# Mutating an antibody Fv against a Eubacteriales helix-turn-helix protein

Our target is a helix-turn-helix protein from Eubacteriales: MENKFASRLKILRMSHRMTQDQVANYLGASRQAIANYEHGKRECGIDSLIMLSDLFGVTVDYLVGHSDEKN

Our starting Fv, with heavy (HC) and light (LC) chains each numbered sequentially: VH: QVQLVQSGAEVKKPGSSVKVSCKASGGNSDFLVGHWVRQAPGQGLEWMGIITTVLDTTYYNQRFKGRVTITADESTSTAYMELSSLRSEDTAVYYCARDTLDEEDIVAITVWGQGTLVTVSS VL: DIVMTQTPLSLSVTPGQPASISCRSSQSVLDRFGFILLHWYLQKPGQSPQLLIYETSNRFSGVPDRFSGSGSGTDFTLKISRVEAEDVGVYYCMQSNRYPDTFGQGTKLEIK

Structure prediction before any mutation:
Amino acid sequence: MENKFASRLKILRMSHRMTQDQVANYLGASRQAIANYEHGKRECGIDSLIMLSDLFGVTVDYLVGHSDEKN
Amino acid sequence: QVQLVQSGAEVKKPGSSVKVSCKASGGNSDFLVGHWVRQAPGQGLEWMGIITTVLDTTYYNQRFKGRVTITADESTSTAYMELSSLRSEDTAVYYCARDTLDEEDIVAITVWGQGTLVTVSS
Amino acid sequence: DIVMTQTPLSLSVTPGQPASISCRSSQSVLDRFGFILLHWYLQKPGQSPQLLIYETSNRFSGVPDRFSGSGSGTDFTLKISRVEAEDVGVYYCMQSNRYPDTFGQGTKLEIK
């Protein structure tokens, strides 16, 4: 199974003009955790996925690459 | 290492339109966020608008009252800015600029094109 | 629109001496998360602008440590501890917290 979480997280964050610290604050995580997600070193939990979906206004399917449709 | 290369200088008549291109190359040239900024001779920088390709959104500075259209072609890593109903006051250097994926955690314009002089004269 | 006001508009500085440029916003430049997206750019004669300082105080890669930025709320400062000939140009502050992004009117730095 191919997923696009790392690349889509970075692209969405930068498109919303947000720093890694800002996303980390929103999730209650560290900046390094966000960096690890964006480099594909780790994956976040389901609660964080839902929060990121809300933050960026996209579906979880889009975030993980199950769909290319943002809505 | 991303570089932005803009189309060449243009001389235009009042009432016409101009379309300036901005091609990204080198580094991570995937198009995400593109700004357009202009500078009239001897004047400061004026932000015109932004396009974000992933969000499919644009925002225009209302000072231009709908005369600006910003588009992008992701397949060629090229952004465009069209300014319509040109006036002599639109004589300026027009810059494209962008945040870059090559800079890990910088949310700011880090790369600028070389500028395109547009001269509007009768 | 957030108006960014720079002072002074022009500086003439003896090489080796410090310089300070002020940027004041008409309203707070905090985003919804409490972060400040205020940046400083230098436009050298005949060149495109280049980033010096991002997010108030962070030096961009390759920017000498004689440049520093500080501030909060509505008042921001760029300092050059020892001005060199290569520092000539026009300095702009810029906020990117709220659309439209806005620049200060610029501060021209010259060597006397």

Every structure and binding change we discuss is computed rather than measured.

## HC Val54→Glu

We begin with HC Val54→Glu, and predicted affinity decreases. This CDR-H2 valine rests against the target's Ile11 and Lys70, and its backbone hydrogen-bonds to Lys70. The variant cannot be placed reliably, but a charge probably suits that greasy contact poorly. We keep valine.

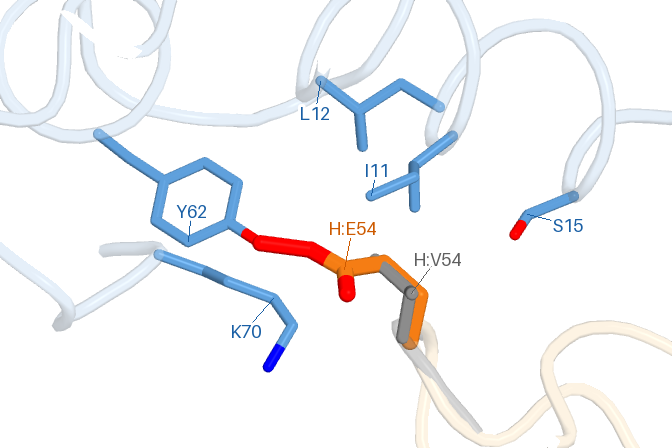
HC Val54→Glu, with the old side chain gray, the new one orange, and target residues including Ile11 and Lys70 blue. The close-ups each come from a single predicted structure, whose polar contacts are dashed; the text counts only contacts that most of the models share.

## HC Asp99→Glu

With HC Asp99→Glu, predicted affinity increases. The CDR-H3 aspartate has no consistent partner on the target, whereas glutamate forms a salt bridge with target Arg17. One extra methylene apparently brings the same charge within reach. This becomes the best design so far.

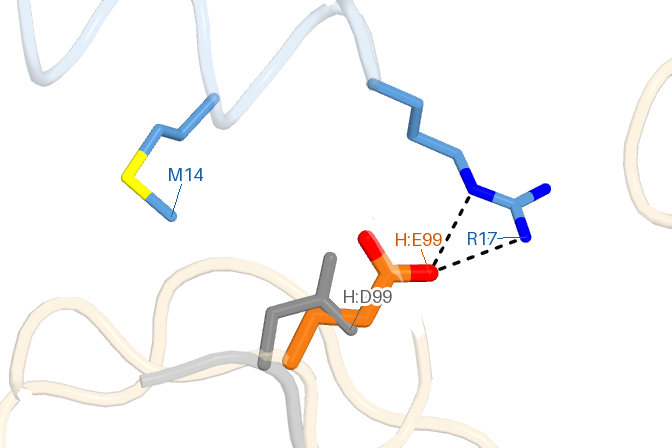
HC Asp99→Glu beside target Met14 and Arg17.

## HC Asp105→Asn and HC Val107→Gly

Together, HC Asp105→Asn and HC Val107→Gly sharply decrease predicted affinity. Both sit in CDR-H3: the aspartate salt-bridges to target Arg13, and the valine lies against target Arg17, Met18 and Thr19. The new arrangement is uncertain, and we cannot separate the lost charge from the lost bulk. We keep neither mutation.

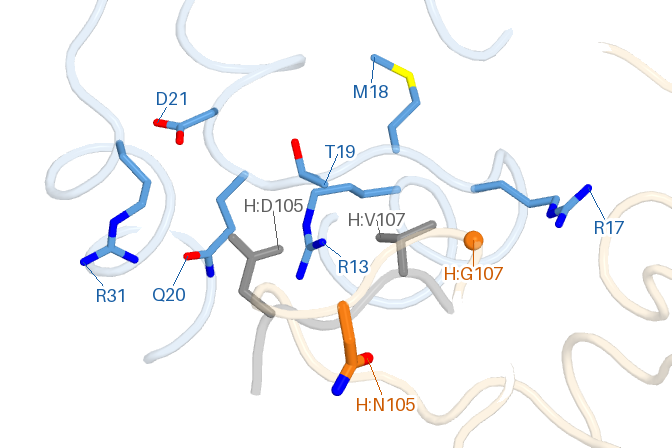
HC Asp105→Asn and HC Val107→Gly overlaid on the earlier pose, near target Arg13, Arg17 and Thr19.

## LC Leu37→Arg

The LC Leu37→Arg variant is predicted to bind far worse. This CDR-L1 leucine only grazes target Arg17, Thr19 and Gln22. We have no dependable structure with arginine, but a long, positive side chain could crowd the site and repel Arg17. Leucine stays.

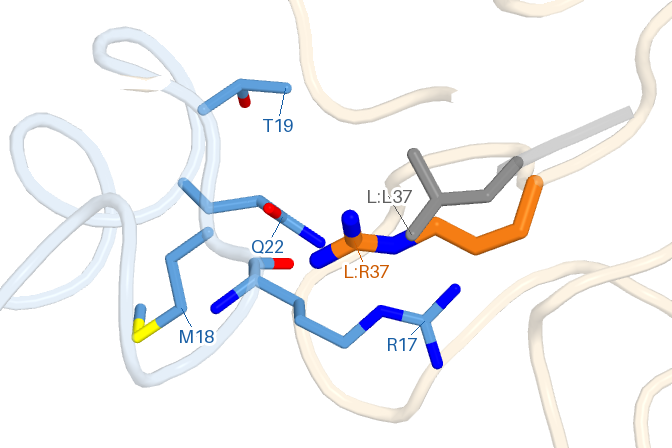
LC Leu37→Arg overlaid on the earlier pose, near target Arg17, Thr19 and Gln22.

## HC Asp105→Leu and LC Phe33→Asn

This step pairs HC Asp105→Leu with LC Phe33→Asn, and predicted affinity decreases steeply. We give up the acid facing target Arg13 and a CDR-L1 ring touching target Met18, Gln22 and Tyr26. Either loss could matter, and the variant's placement is unclear. Both mutations are dropped.

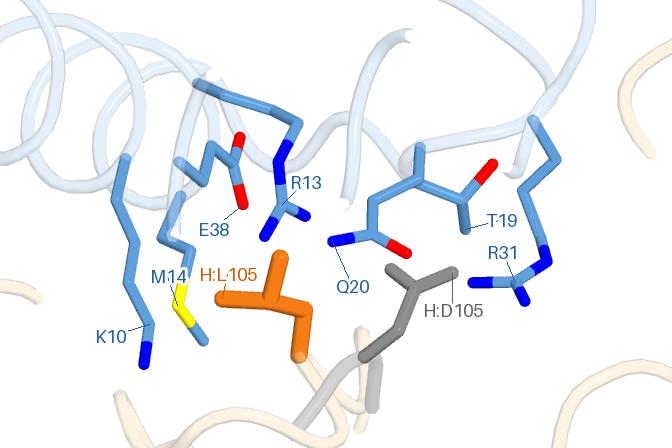
HC Asp105→Leu overlaid on the earlier pose, near target Arg13, Thr19 and Gln20.

## HC Thr100→Ile and LC Arg32→Met

Combine HC Thr100→Ile with LC Arg32→Met, and the design is predicted to bind worse. HC position 100 skims target Met14 either way, while LC position 32 loses a faint touch with target Leu55.

Other contacts shift: CDR-L3 gains interactions with target Arg17, the backbone hydrogen bond to target Lys10 passes from HC Leu101 to HC Asp102, and LC Phe33 leaves target Met18 and Gln22. The cost may be indirect, and we cannot assign it to either mutation. Neither stays.

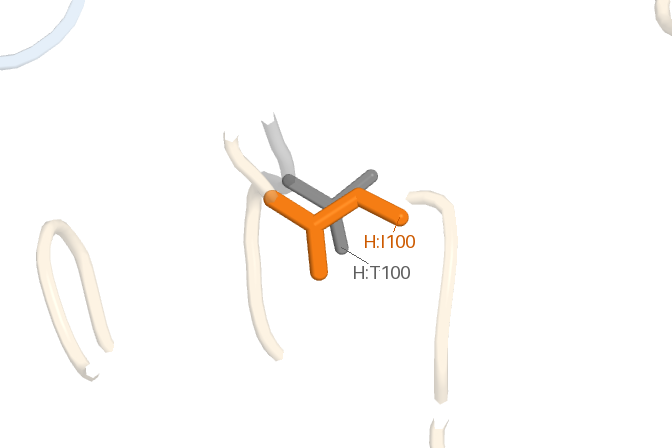
HC Thr100→Ile, with no target residue near enough to draw.

## HC Asp105→Leu

Now take HC Asp105→Leu alone: predicted affinity decreases greatly. Besides pairing with target Arg13, the aspartate nestles against target Thr19 and Gln20 and hydrogen-bonds to the Gln20 backbone. Leucine's side chain can supply neither polar interaction, and no trustworthy pose emerges. So this mutation is damaging even with LC Phe33 intact, and we discard it.

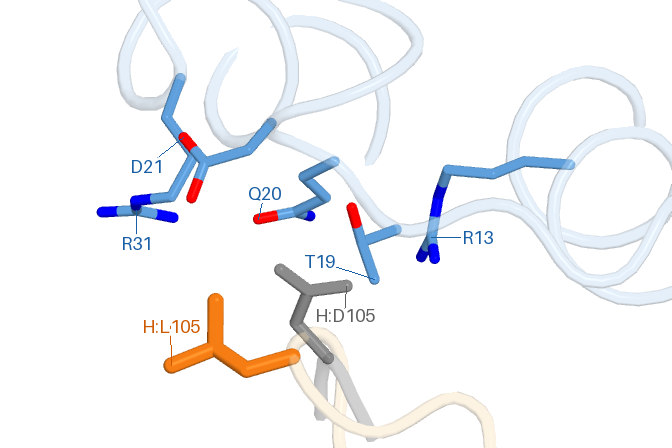
HC Asp105→Leu among target Arg13, Thr19 and Gln20.

## HC Ile106→Phe

HC Ile106→Phe decreases predicted affinity. Isoleucine just brushes target Met14, and phenylalanine just brushes target Thr19. But look at the neighbours: although HC Val33 gains contact with target Arg17, HC Leu101 loses its hydrogen bond to target Lys10, and HC Asp105 loses its salt bridge. The ring probably disturbs CDR-H3, so isoleucine remains.

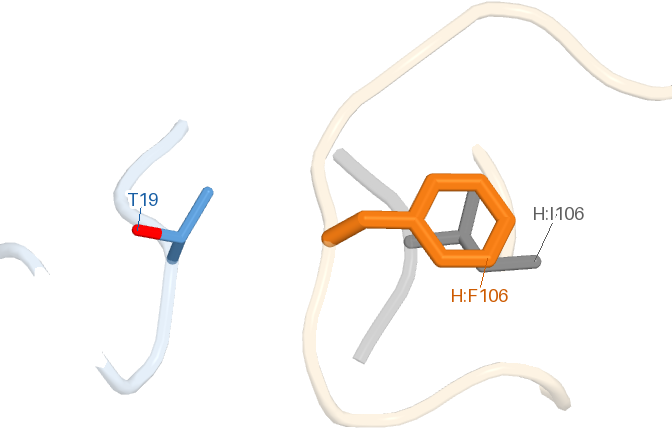
HC Ile106→Phe beside target Thr19.

## HC Val107→Ser

With HC Val107→Ser, the design is predicted to bind much worse. Valine's branched hydrocarbon covers target Arg17, Met18 and Thr19. Serine is smaller and polar and presumably cannot fill that space, though the resulting geometry is unresolved. We retain valine.

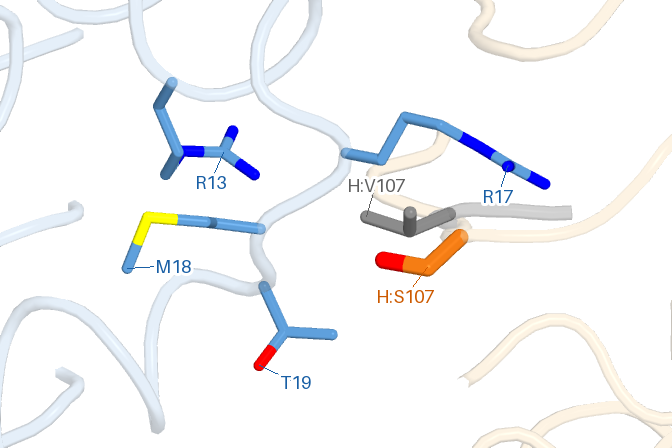
HC Val107→Ser overlaid on the earlier pose, near target Arg17, Met18 and Thr19.

## HC Glu99→Trp

Next comes HC Glu99→Trp, and predicted affinity decreases. Tryptophan trades the salt bridge for packing against target Met14 and Arg17. CDR-L3 gains contacts with that arginine, but HC Ile50 loses it, HC Val107 leaves target Thr19, and LC Phe35 leaves target Asn25. A charge with enough reach seems more useful here than bulk. Glutamate stays.

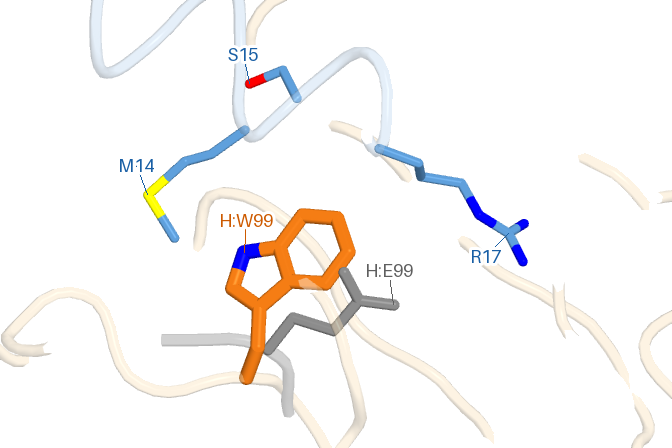
HC Glu99→Trp beside target Met14, Ser15 and Arg17.

## LC Phe35→Met

The design carrying LC Phe35→Met is predicted to bind worse. The CDR-L1 phenylalanine spans target Asp21, Gln22 and Asn25, and methionine no longer reaches Asn25. A broad, rigid ring likely covers this helix better than a flexible chain. We keep the ring.

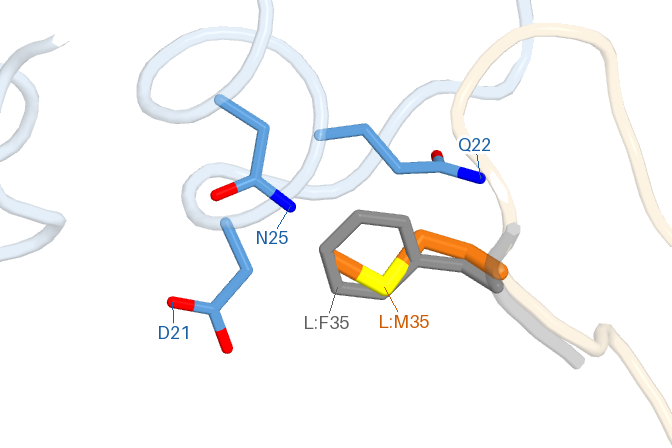
LC Phe35→Met against target Asp21, Gln22 and Asn25.

## HC Glu103→Ser

HC Glu103→Ser increases predicted affinity. The glutamate hardly reaches target Met14, while the serine makes a backbone hydrogen bond to target Lys10. Since the bond involves the backbone, the smaller side chain may help by letting CDR-H3 settle differently. Serine joins HC Glu99 in the best design so far.

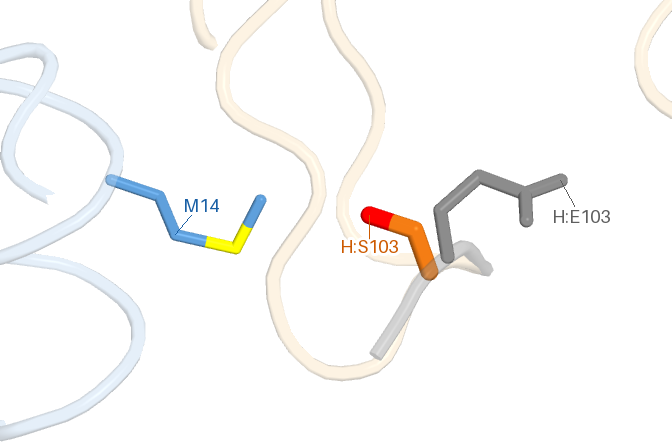
HC Glu103→Ser near target Met14.

## HC Asp105→Thr

With HC Asp105→Thr, predicted affinity decreases sharply. Threonine can hydrogen-bond, but it cannot replace aspartate's salt bridge to target Arg13. That is a plausible cause, although we cannot say where this variant sits. We set it aside.

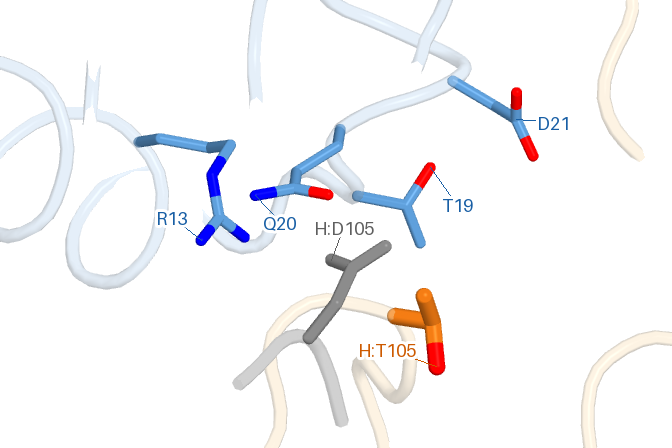
HC Asp105→Thr near target Arg13, Thr19 and Gln20.

## HC Asp105→His

The HC Asp105→His variant is predicted to bind far worse. Histidine keeps only glancing contact with target Thr19 and Gln20, losing the salt bridge and hydrogen bond. Like leucine and threonine, it suggests that this site favors a compact acid. Aspartate remains.

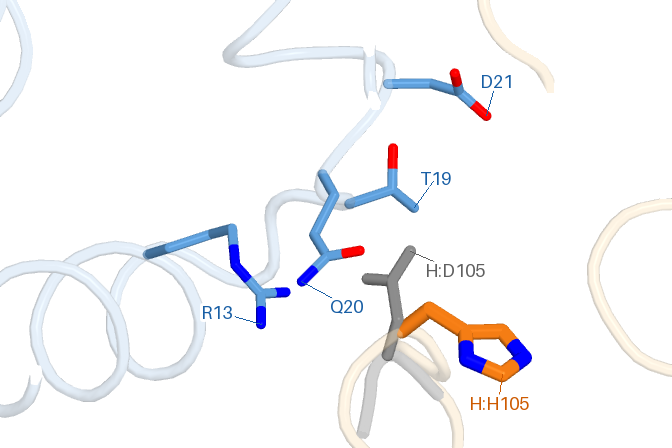
HC Asp105→His near target Arg13, Thr19 and Gln20.

## HC Leu101→Asp

For HC Leu101→Asp, predicted affinity decreases. This CDR-H3 leucine lies across target Lys10, Ile11 and Met14, with a backbone hydrogen bond to Lys10. Aspartate holds on to Met14 alone. Despite the nearby lysine, the patch appears to prefer hydrocarbon, and we keep leucine.

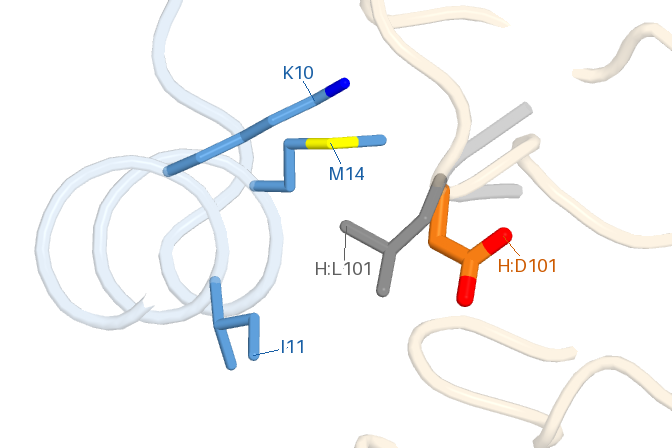
HC Leu101→Asp beside target Lys10, Ile11 and Met14.

## LC Ser96→Asp

LC Ser96→Asp brings a large decrease in predicted affinity. The CDR-L3 serine lightly touches target Arg17, so you might expect an acid to help. Without a credible pose, the contacts don't explain the result, though repulsion from acids already around Arg17 is possible. Serine stays.

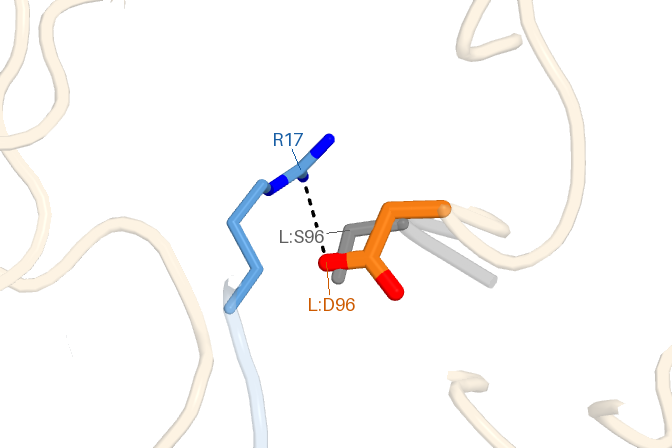
LC Ser96→Asp overlaid on the earlier pose, near target Arg17.

## HC Val107→Tyr

With HC Val107→Tyr, the Fv is predicted to bind much worse. Valine fits against target Arg17 through Thr19, where tyrosine, whose placement is uncertain, may be too large. Taken with serine, this suggests a snug site for a modest hydrophobic group. We keep valine.

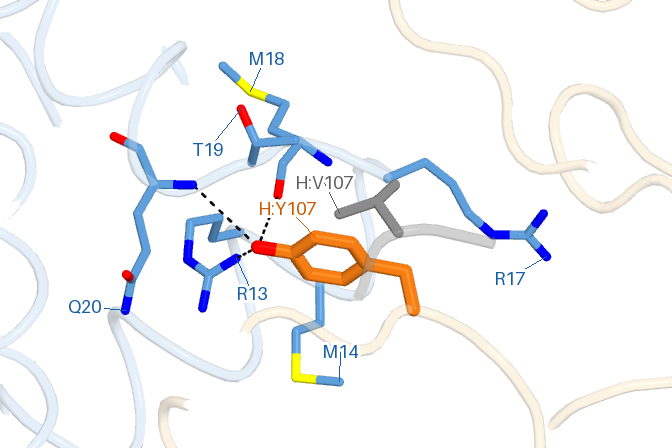
HC Val107→Tyr near target Arg17, Met18 and Thr19.

## LC Arg32→Pro and LC Glu55→Asp

This step combines LC Arg32→Pro with LC Glu55→Asp, and predicted affinity increases. Proline gives up arginine's marginal contact with target Leu55, either CDR-L2 acid only skims target Thr19, and HC Val107 loses contact with target Met18. None of that explains the gain. Proline might stiffen CDR-L1, but we cannot credit either mutation alone. Both are carried forward.

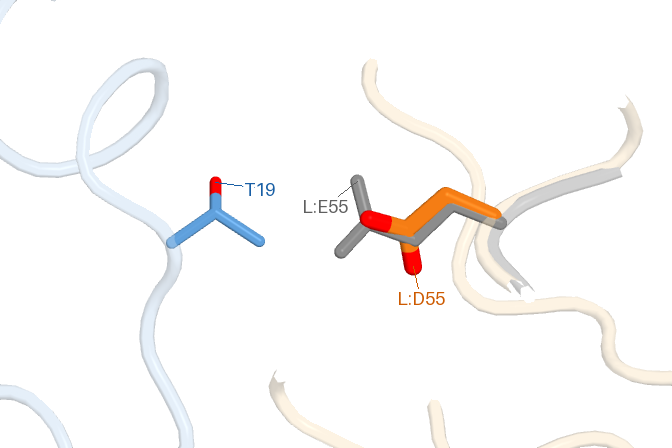
LC Glu55→Asp near target Thr19.

## HC Asp99→Glu, HC Glu103→Ser, LC Arg32→Pro and LC Glu55→Asp together

These mutations give us the best design overall. It is predicted to bind far better than the start, with moderate confidence in its modelled interface.

Here is its sequence: VH: QVQLVQSGAEVKKPGSSVKVSCKASGGNSDFLVGHWVRQAPGQGLEWMGIITTVLDTTYYNQRFKGRVTITADESTSTAYMELSSLRSEDTAVYYCARETLDSEDIVAITVWGQGTLVTVSS VL: DIVMTQTPLSLSVTPGQPASISCRSSQSVLDPFGFILLHWYLQKPGQSPQLLIYDTSNRFSGVPDRFSGSGSGTDFTLKISRVEAEDVGVYYCMQSNRYPDTFGQGTKLEIK

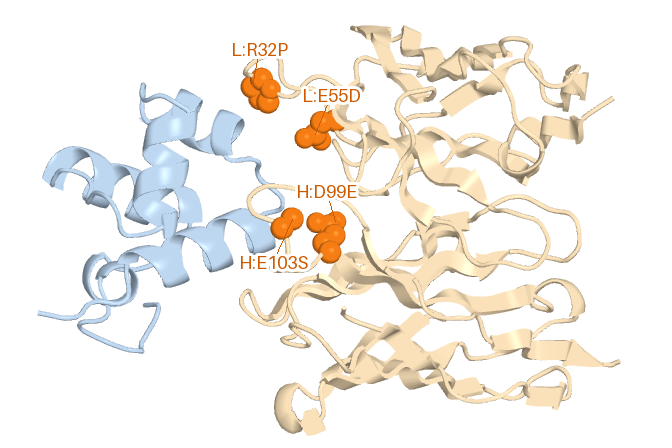
The whole final complex, with the target pale blue, the binder pale orange, and side chains that differ from the start as orange spheres.

So what does this target want? The predictions favor well-placed acids facing its arginines: a short aspartate at HC 105 for Arg13, and a longer glutamate at HC 99 for Arg17, alongside LC Asp101. Around them, they favor fitted hydrophobic groups: HC Val54 and HC Leu101 by target Ile11, HC Val107 against target Arg17 and Thr19, and the LC Phe35 ring across target Asp21, Gln22 and Asn25. A small serine at HC 103 is preferred to glutamate.

The predictions argue against replacing HC Asp105, putting charged or polar groups at those hydrophobic positions, and adding aromatic bulk at HC 99, 106 or 107. They also disfavor arginine at LC 37 and aspartate at LC 96: a position that scarcely touches the target is not necessarily free to change.